# Mutating a nanobody against an MmcQ/YjbR family protein

The target was an MmcQ/YjbR family DNA-binding protein from an unclassified Phenylobacterium.

Target sequence: MTEAEFRALCLSFPDAVEGFNMGSTYFKANGKDLARLLGGGRAYFTGVPVEEVEMLVEAEPGTYWADNHYKNARCVVAQLEPLSAEVARGFLERRFRQVAKKAVLKAWEG

Starting nanobody, numbered sequentially along its chain: QVQLVESGGGLVQAGGSLRLSCAASGYTFSTSEYGWYRQAPGKERELVAGIASDDSFAYYADSVKGRFTISRDNAKNTVYLQMNSLKPEDTAVYYCAAYPGADGTPDYWGQGTQVTVSS

Folding the sequences together gives this model.
Amino acid sequence: MTEAEFRALCLSFPDAVEGFNMGSTYFKANGKDLARLLGGGRAYFTGVPVEEVEMLVEAEPGTYWADNHYKNARCVVAQLEPLSAEVARGFLERRFRQVAKKAVLKAWEG
Amino acid sequence: QVQLVESGGGLVQAGGSLRLSCAASGYTFSTSEYGWYRQAPGKERELVAGIASDDSFAYYADSVKGRFTISRDNAKNTVYLQMNSLKPEDTAVYYCAAYPGADGTPDYWGQGTQVTVSS
Repeated sequence: MTEAEFRALCLSFPDAVEGFNMGSTYFKANGKDLARLLGGGRAYFTGVPVEEVEMLVEAEPGTYWADNHYKNARCVVAQLEPLSAEVARGFLERRFRQVAKKAVLKAWEG
Repeated sequence: QVQLVESGGGLVQAGGSLRLSCAASGYTFSTSEYGWYRQAPGKERELVAGIASDDSFAYYADSVKGRFTISRDNAKNTVYLQMNSLKPEDTAVYYCAAYPGADGTPDYWGQGTQVTVSS
């Protein structure tokens, strides 16, 4: 998917906001990161179980990697070009469920 | 008004460690994101580490990755930079900065603390 498509997908979540700091574009819900655009067609996904990060990097090292620039072991960096919207939505929906307020999550799921 | 006050700088031998602190006061500490910048003489100020409003994202420049750790204590309104394995190239004035806005430019800056690493 393109960066423009990814941006639109992130902003489709309830109360999602876009901003920029620390060299990347962030997308937040409830004041917490959903994802970031790192530039160069790369996305940062967080709230990913450590075992899943390891599996993704091993299975698709041309698409996913764990980057030493980032502190959190529960994160993965991905190239957007080979990434489907369905896969990106999966990462974003899981993170959204981790950070959204209960009432917002209920309305979104209902 | 927002104030950022750095401390913990000083003179240290190469291979040594320092821990910088940034005490924040004002209205929005727990919702703000923070960066540590540094500026060596004759060079532009550069971001060396950044931390999100929680610990879900932290960034490190290539030159400091694996040696520096940024952290925050929201109860104390304080951001830290643990600097290990210091090199002479790390010599600079270190600034704490806050990003309450979304335009990518820090809105608030500390006065800076000098770090000098001797060979």

All structures and binding effects described here were computed, not measured.

## Step 1: Glu33Asp

The binder's Glu33, in CDR1, formed salt bridges with target Lys28 and Arg36, hydrogen-bonded to Asn21 and lay against Met22, with the target's own negatively charged Asp33 nearby. Shortening it to aspartate was predicted to improve binding, and the mutation entered the working design. Aspartate kept the same partners, so contacts alone did not explain the gain. Perhaps the shorter side chain placed its charge with less strain.

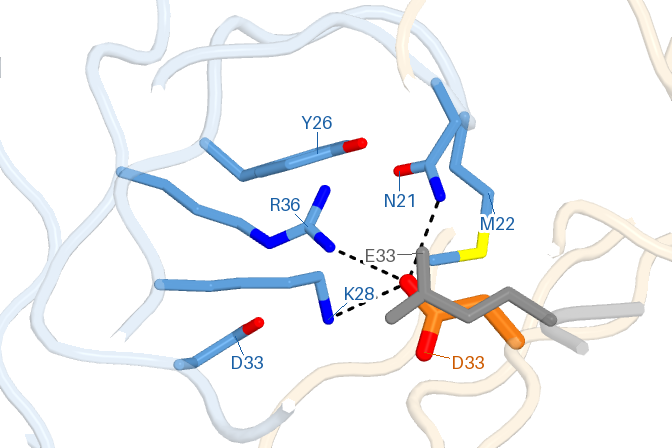
Glu33Asp near target Asn21, Met22, Lys28, Asp33 and Arg36, with the old side chain gray, the new one orange and target residues blue. The close-ups each come from a single predicted structure, whose polar contacts are dashed; the description keeps to bonds found in a majority of the models.

## Step 2: Asp33Tyr and Asp55Asn

Binder Asp33 paired with target Lys28 and Arg36, whereas Asp55, in CDR2, had no lasting contact. Replacing both was predicted to impair binding. Tyr33 hydrogen-bonded to target Asp33 and Arg36, but the salt bridges vanished, as did hydrogen bonds from binder Ser53, Ser56 and Ala102. Asn55 found no partner. Lost charge pairing was a plausible cause, though neither mutation was tested alone.

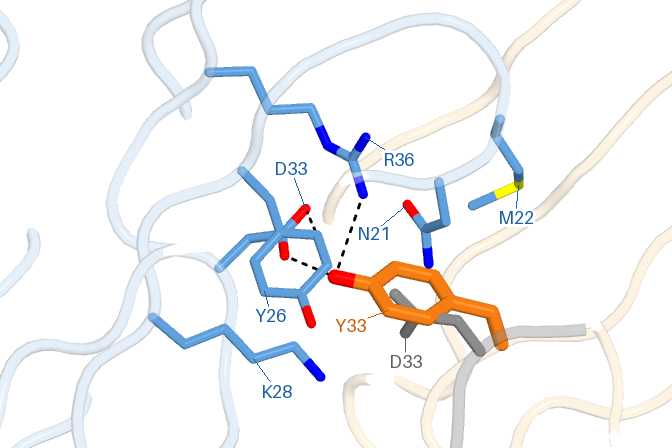
Asp33Tyr with target Asn21, Met22, Lys28, Asp33 and Arg36.

## Step 3: Ala58Ile

Ala58, in CDR2, only grazed target His69. Isoleucine left predicted binding about the same and was not kept. It brushed target Tyr44, His69, Tyr70 and Lys71, apparently too lightly to benefit from its larger hydrophobic surface.

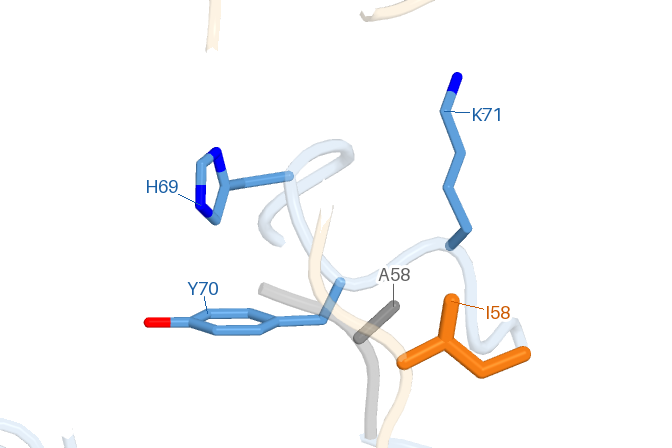
Ala58Ile beside target His69, Tyr70 and Lys71.

## Step 4: Asp55Gly

Binder Asp55 had no regular partner on the target. Glycine here was predicted to improve binding and joined Asp33 in the working design. Gly55 made no lasting contact either, but framework Tyr60 now rested against target His69. Glycine allows backbone angles that other residues find costly, so it may have let CDR2 settle more comfortably.

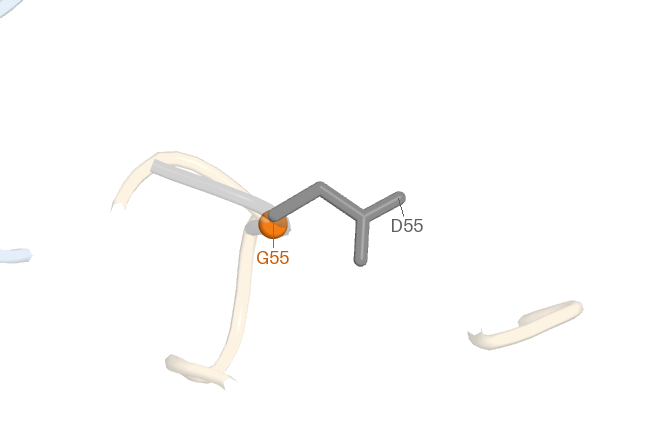
Asp55Gly, with no target residue close enough to be drawn.

## Step 5: Ile51Met and Asp54Gly

In CDR2, Ile51 lightly touched target Met22, while Asp54 lay against Lys32 and formed a salt bridge with Arg95. The double mutation was predicted to impair binding. Met51 reached target Tyr70, and Gly54 made a backbone hydrogen bond to Arg95. These may have been poor compensation for an acidic side chain beside basic target residues.

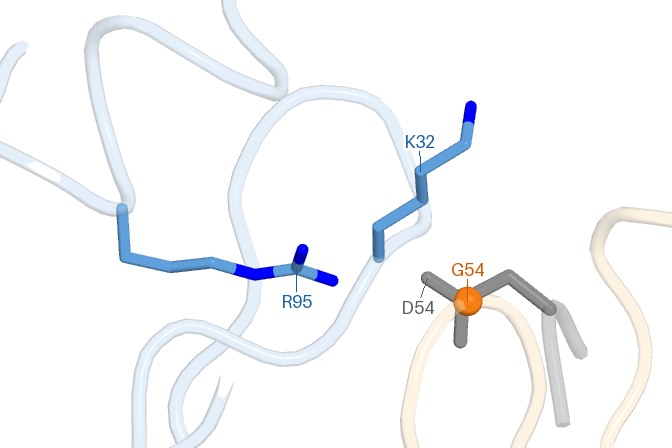
Asp54Gly with target Lys32 and Arg95.

## Step 6: Asp54Ser and Tyr59Trp

Binder Asp54 engaged target Lys32 and Arg95, and Tyr59, also in CDR2, leaned on Met22. Together, the replacements were predicted to impair binding. Trp59 still met Met22, and binder Ser56 and Phe57 gained hydrogen bonds, but Ser54 merely skimmed target Asp33. As in step 5, the Arg95 salt bridge was gone, suggesting that it mattered, although both steps included a second mutation.

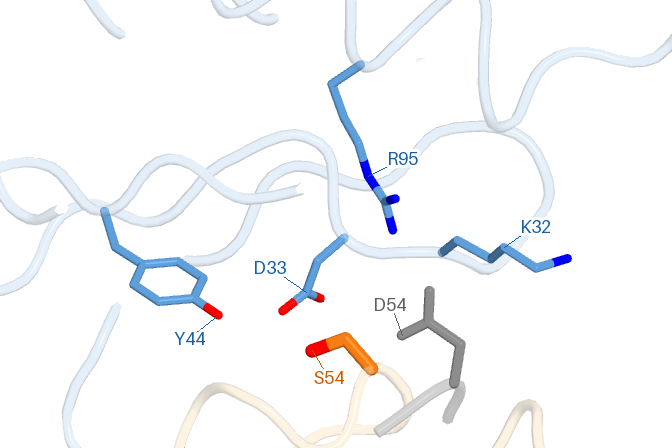
Asp54Ser with target Lys32, Asp33, Tyr44 and Arg95.

## Step 7: Gly50Gln and Gly55Phe

Binder Gly50, in CDR2, sat at the edge of target Met22, while Gly55 had no lasting contact. Giving both side chains was predicted to impair binding severely. The complex could not be modelled reliably, leaving no new contacts to interpret. Glutamine might have crowded Met22, or phenylalanine might have disfavored the loop's shape.

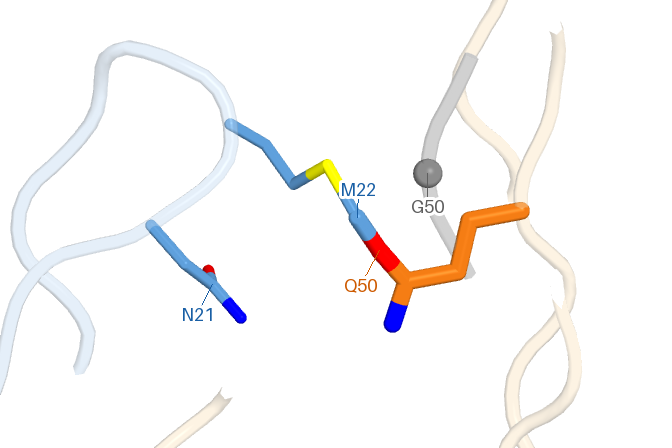
Gly50Gln near target Asn21 and Met22.

## Step 8: Ala58Ile

In the working design, which now carried Gly55, Ala58 just reached target Tyr70. Isoleucine again made little difference to predicted binding and was set aside. It grazed target His69, Tyr70 and Lys71, while His69 gained a hydrogen bond from binder Lys65 and lost contact with Tyr60. The position seemed to tolerate bulk without rewarding it.

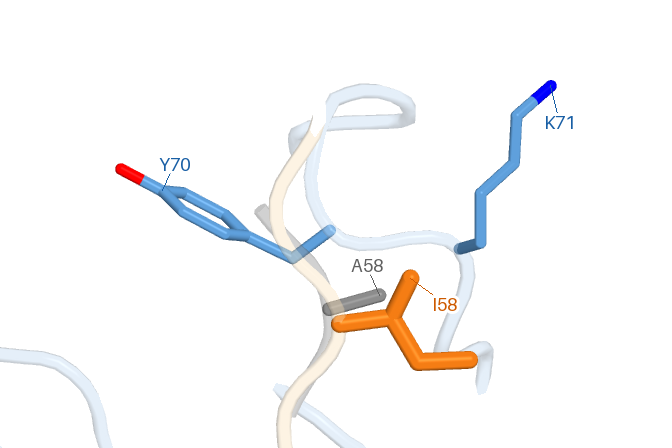
Ala58Ile next to target Tyr70 and Lys71.

## Step 9: Ala52Leu

Ala52, in CDR2, made slight contact with target Met22, Asp33 and Arg36. Leucine was predicted to impair binding greatly. It pressed against target Met22 and Asp33, and binder Ala102 gained a backbone hydrogen bond to Tyr26. However, binder Asp33 lost its Arg36 salt bridge, and Ser53 its hydrogen bond to the target's Gly31 backbone. The branched side chain probably disrupted a tight polar cluster: closer contact at one residue can cost its neighbors theirs.

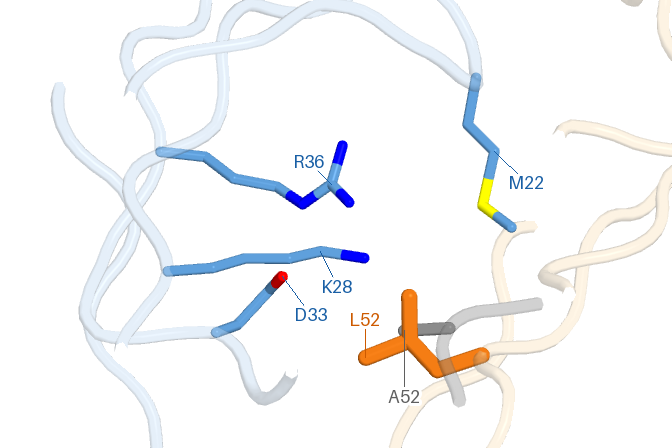
Ala52Leu among target Met22, Lys28, Asp33 and Arg36.

## Step 10: Ser56Ala and Tyr59Lys

Ser56, in CDR2, made a backbone hydrogen bond to target Tyr44 and rested on Thr46, while Tyr59 lay against Met22. This pair of mutations was predicted to impair binding. Ala56 bonded through its backbone to both Tyr44 and Thr46, and Lys59 kept the Met22 contact while adding a hydrogen bond to its backbone. The contacts offered no clear explanation, though lysine may cover methionine less well than an aromatic ring does.

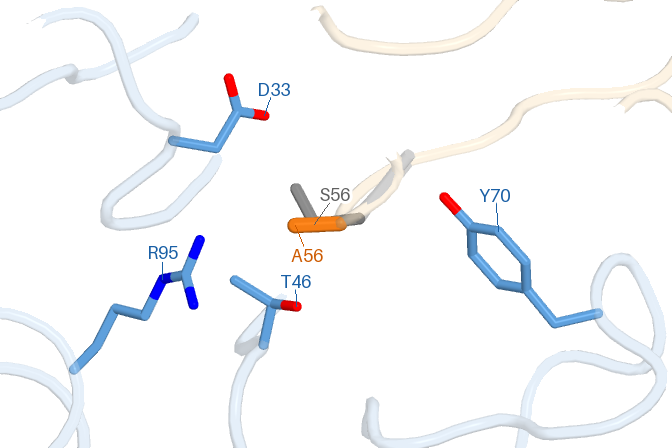
Ser56Ala with target Asp33, Thr46, Tyr70 and Arg95.

## Step 11: Gly55Ser and Ser56Lys

Binder Gly55 had no partner, and its neighbor Ser56 met target Tyr44 and Thr46. Changing both was predicted to impair binding sharply. Ser55 remained unengaged, while Lys56 kept the backbone bond to Tyr44 but lost touch with Thr46. A positive charge near target Arg74 and Arg95 could have been unfavorable, as could the loss of glycine's flexibility.

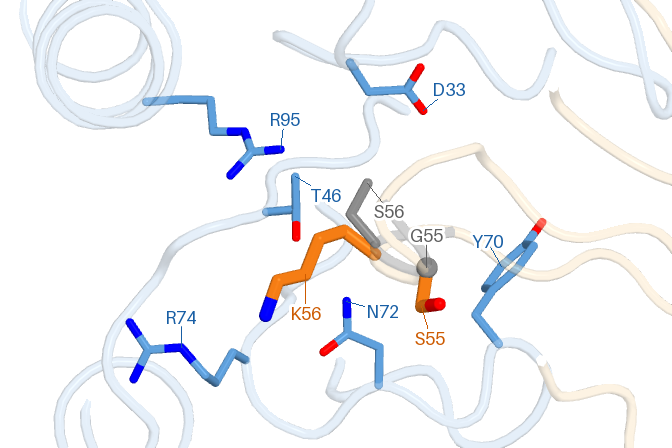
Gly55Ser and Ser56Lys with target Asp33, Thr46, Tyr70, Asn72, Arg74 and Arg95.

## Step 12: Gly50Lys and Gly104Pro

Binder Gly50 bordered target Met22, and Gly104, in CDR3, shared a backbone-to-backbone hydrogen bond with target Phe20. The combination was predicted to impair binding severely, and no dependable binding geometry emerged. Proline lacks an amide hydrogen and restricts the backbone, so it may have disturbed the pairing with Phe20. Lysine may equally have lacked room at position 50.

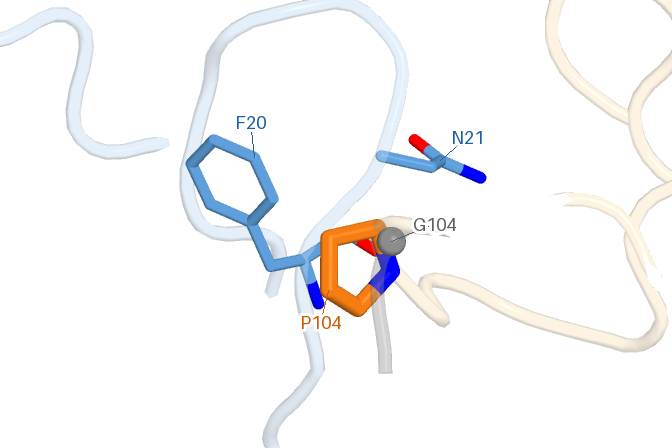
Gly104Pro laid onto the earlier design's pose, near target Phe20 and Asn21.

## Step 13: Ala52Ser and Pro100Val

Binder Ala52 lightly touched target Met22, Asp33 and Arg36, while Pro100, in CDR3, had no lasting contact. These mutations were predicted to improve binding, and both joined Asp33 and Gly55 in the working design. Ser52 had the same faint contacts and Val100 gained none, so the cause remained unclear. Serine, unlike leucine, may be small and polar enough for its charged surroundings, or valine may have relaxed CDR3.

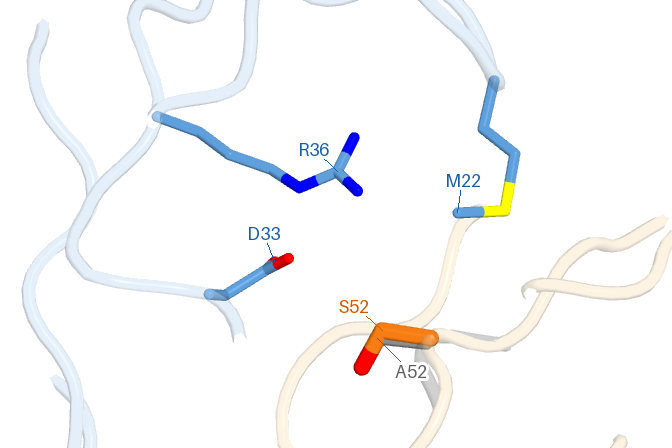
Ala52Ser with target Met22, Asp33 and Arg36.

## Step 14: Gly50Arg and Gly104Ala

Binder Gly50 still flanked target Met22, and Gly104 still paired with the Phe20 backbone. Replacing them was predicted to impair binding heavily, with the nanobody's placement left uncertain. Every long side chain tried at position 50 had ended this way, consistent with a shortage of space. Each came with another glycine replacement, however, so the blame could not be assigned.

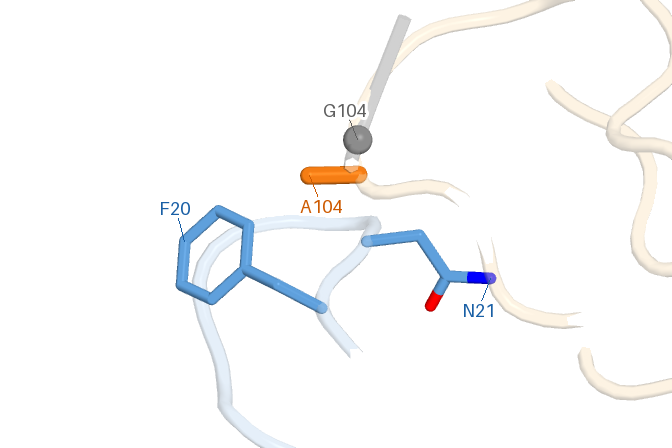
Gly104Ala superimposed on the earlier design's pose, beside target Phe20 and Asn21.

## Step 15: Asp33Glu and Ala58Ile

Binder Asp33 contacted target Asn21, Met22, Lys28 and Arg36, and Ala58 now sat against Tyr70. The two mutations were predicted to impair binding greatly. Ile58 kept the Tyr70 contact and Glu33 kept the salt bridges, but both Glu33 and the CDR3 residue Tyr99 lost contact with Met22. Since Ala58Ile had previously been neutral, glutamate was the likelier cause.

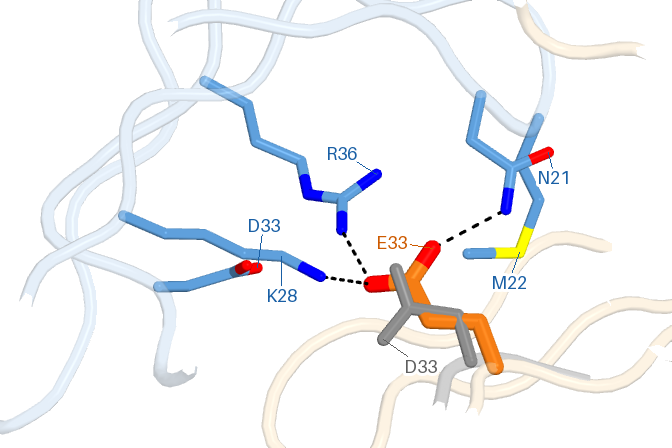
Asp33Glu with target Asn21, Met22, Lys28, Asp33 and Arg36.

## Step 16: Asp33Glu

Binder Asp33, lying against target Met22 and paired with Lys28 and Arg36, was now mutated alone. This too was predicted to impair binding greatly, so glutamate was enough for a large loss. The salt bridges survived, but Glu33 and Tyr99 again parted from Met22, and binder Tyr60 left target His69. The extra methylene probably preserved charge pairing at the expense of the surrounding fit.

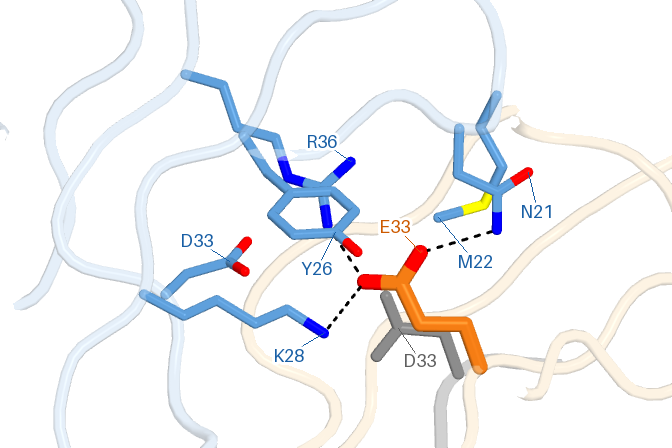
Asp33Glu among target Asn21, Met22, Tyr26, Lys28, Asp33 and Arg36.

## Step 17: Phe57Arg

Phe57, in CDR2, nestled among target Met22, Arg36, Leu38 and Tyr44. Arginine was predicted to impair binding severely and yielded no trustworthy model of the complex. It likely removed a well-fitting ring from a largely hydrophobic patch while bringing positive charge close to Arg36.

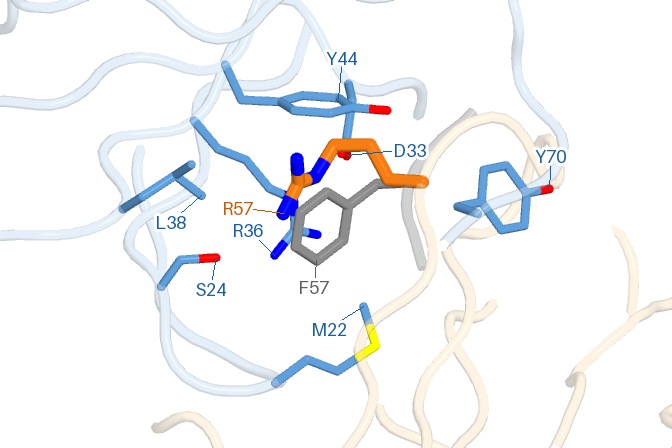
Phe57Arg laid onto the earlier design's pose, with target Met22, Arg36, Leu38 and Tyr44.

## Step 18: Thr31Lys

Thr31, in CDR1, only skimmed target Gly31. With lysine, predicted binding was essentially unchanged, and the mutation was not carried forward. Lys31 made no lasting contact, suggesting that it faced solvent.

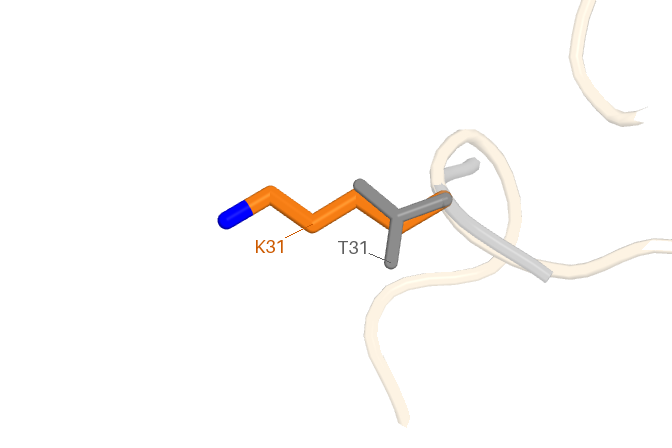
Thr31Lys, with no target residue near enough to be shown.

## Step 19: Tyr34Val and Tyr59Leu

Tyr34, in CDR1, grazed target Met22, while Tyr59 lay firmly against it. Exchanging both rings for aliphatic side chains was predicted to impair binding. Val34 still grazed Met22 and binder Asp33 drew against target Asn21, but Leu59 only brushed Met22 and His69. Looser cover of the methionine may have contributed, though valine could also have altered the nanobody's internal packing.

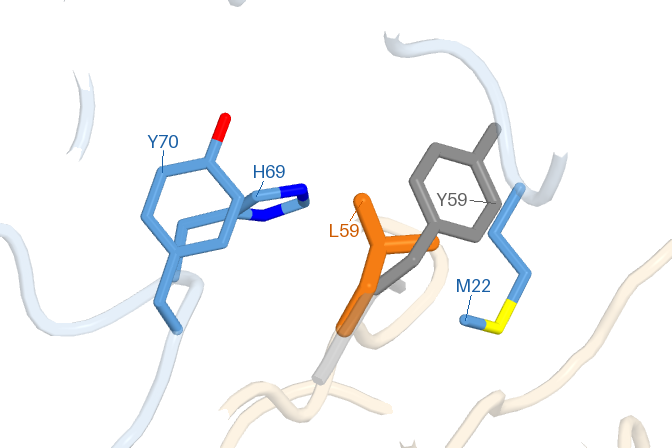
Tyr59Leu with target Met22, His69 and Tyr70.

## The final design

The best design came from step 13 and carried Glu33Asp, Ala52Ser, Asp55Gly and Pro100Val. It was predicted to bind far better than the starting nanobody, and its interface was modelled with confidence.

Final sequence: QVQLVESGGGLVQAGGSLRLSCAASGYTFSTSDYGWYRQAPGKERELVAGISSDGSFAYYADSVKGRFTISRDNAKNTVYLQMNSLKPEDTAVYYCAAYVGADGTPDYWGQGTQVTVSS

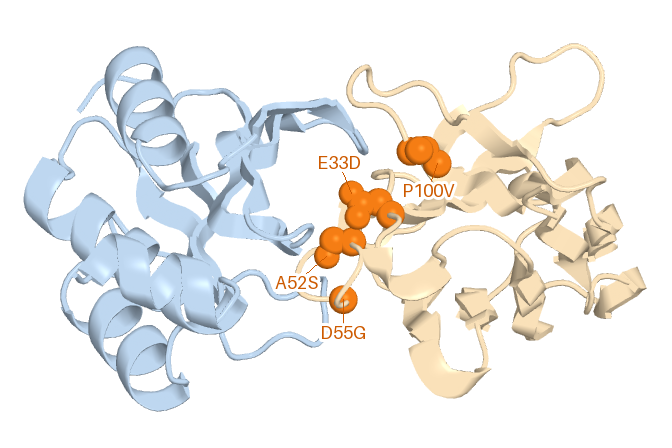
The final complex, with the target pale blue, the binder pale orange and side chains that differ from the start as orange spheres.

## What this target wants from a binder

The predictions favored a close hydrophobic fit around target Met22, supplied by binder Leu47, Phe57, Tyr59 and Tyr99. Phe57 also reached Arg36, Leu38 and Tyr44, and arginine was a poor substitute for its ring. Tyrosine remained the preferred residue at 59, although its alternatives were tested only in pairs.

They also favored acidic side chains facing the target's basic ones. Position 33 called for aspartate against Lys28 and Arg36, with even glutamate apparently too long. Asp54 opposite Arg95 appeared worth keeping.

Elsewhere, the favored residues were small: serine or alanine at 52, glycine at 55 and, less certainly, Gly50, Ser56 and Gly104. The modelled backbone hydrogen bonds from Ala102 and Gly104 to target Phe20, and from Ser56 to Tyr44 and Asn72, depended on well-placed loops. Val100 was favored together with Ser52, while the mutations tried at 31 and 58 made little difference by themselves.

Overall, the predictions argued against bulk near positions 50 and 52, against removing either acidic anchor, and against positive charge beside the target's arginines.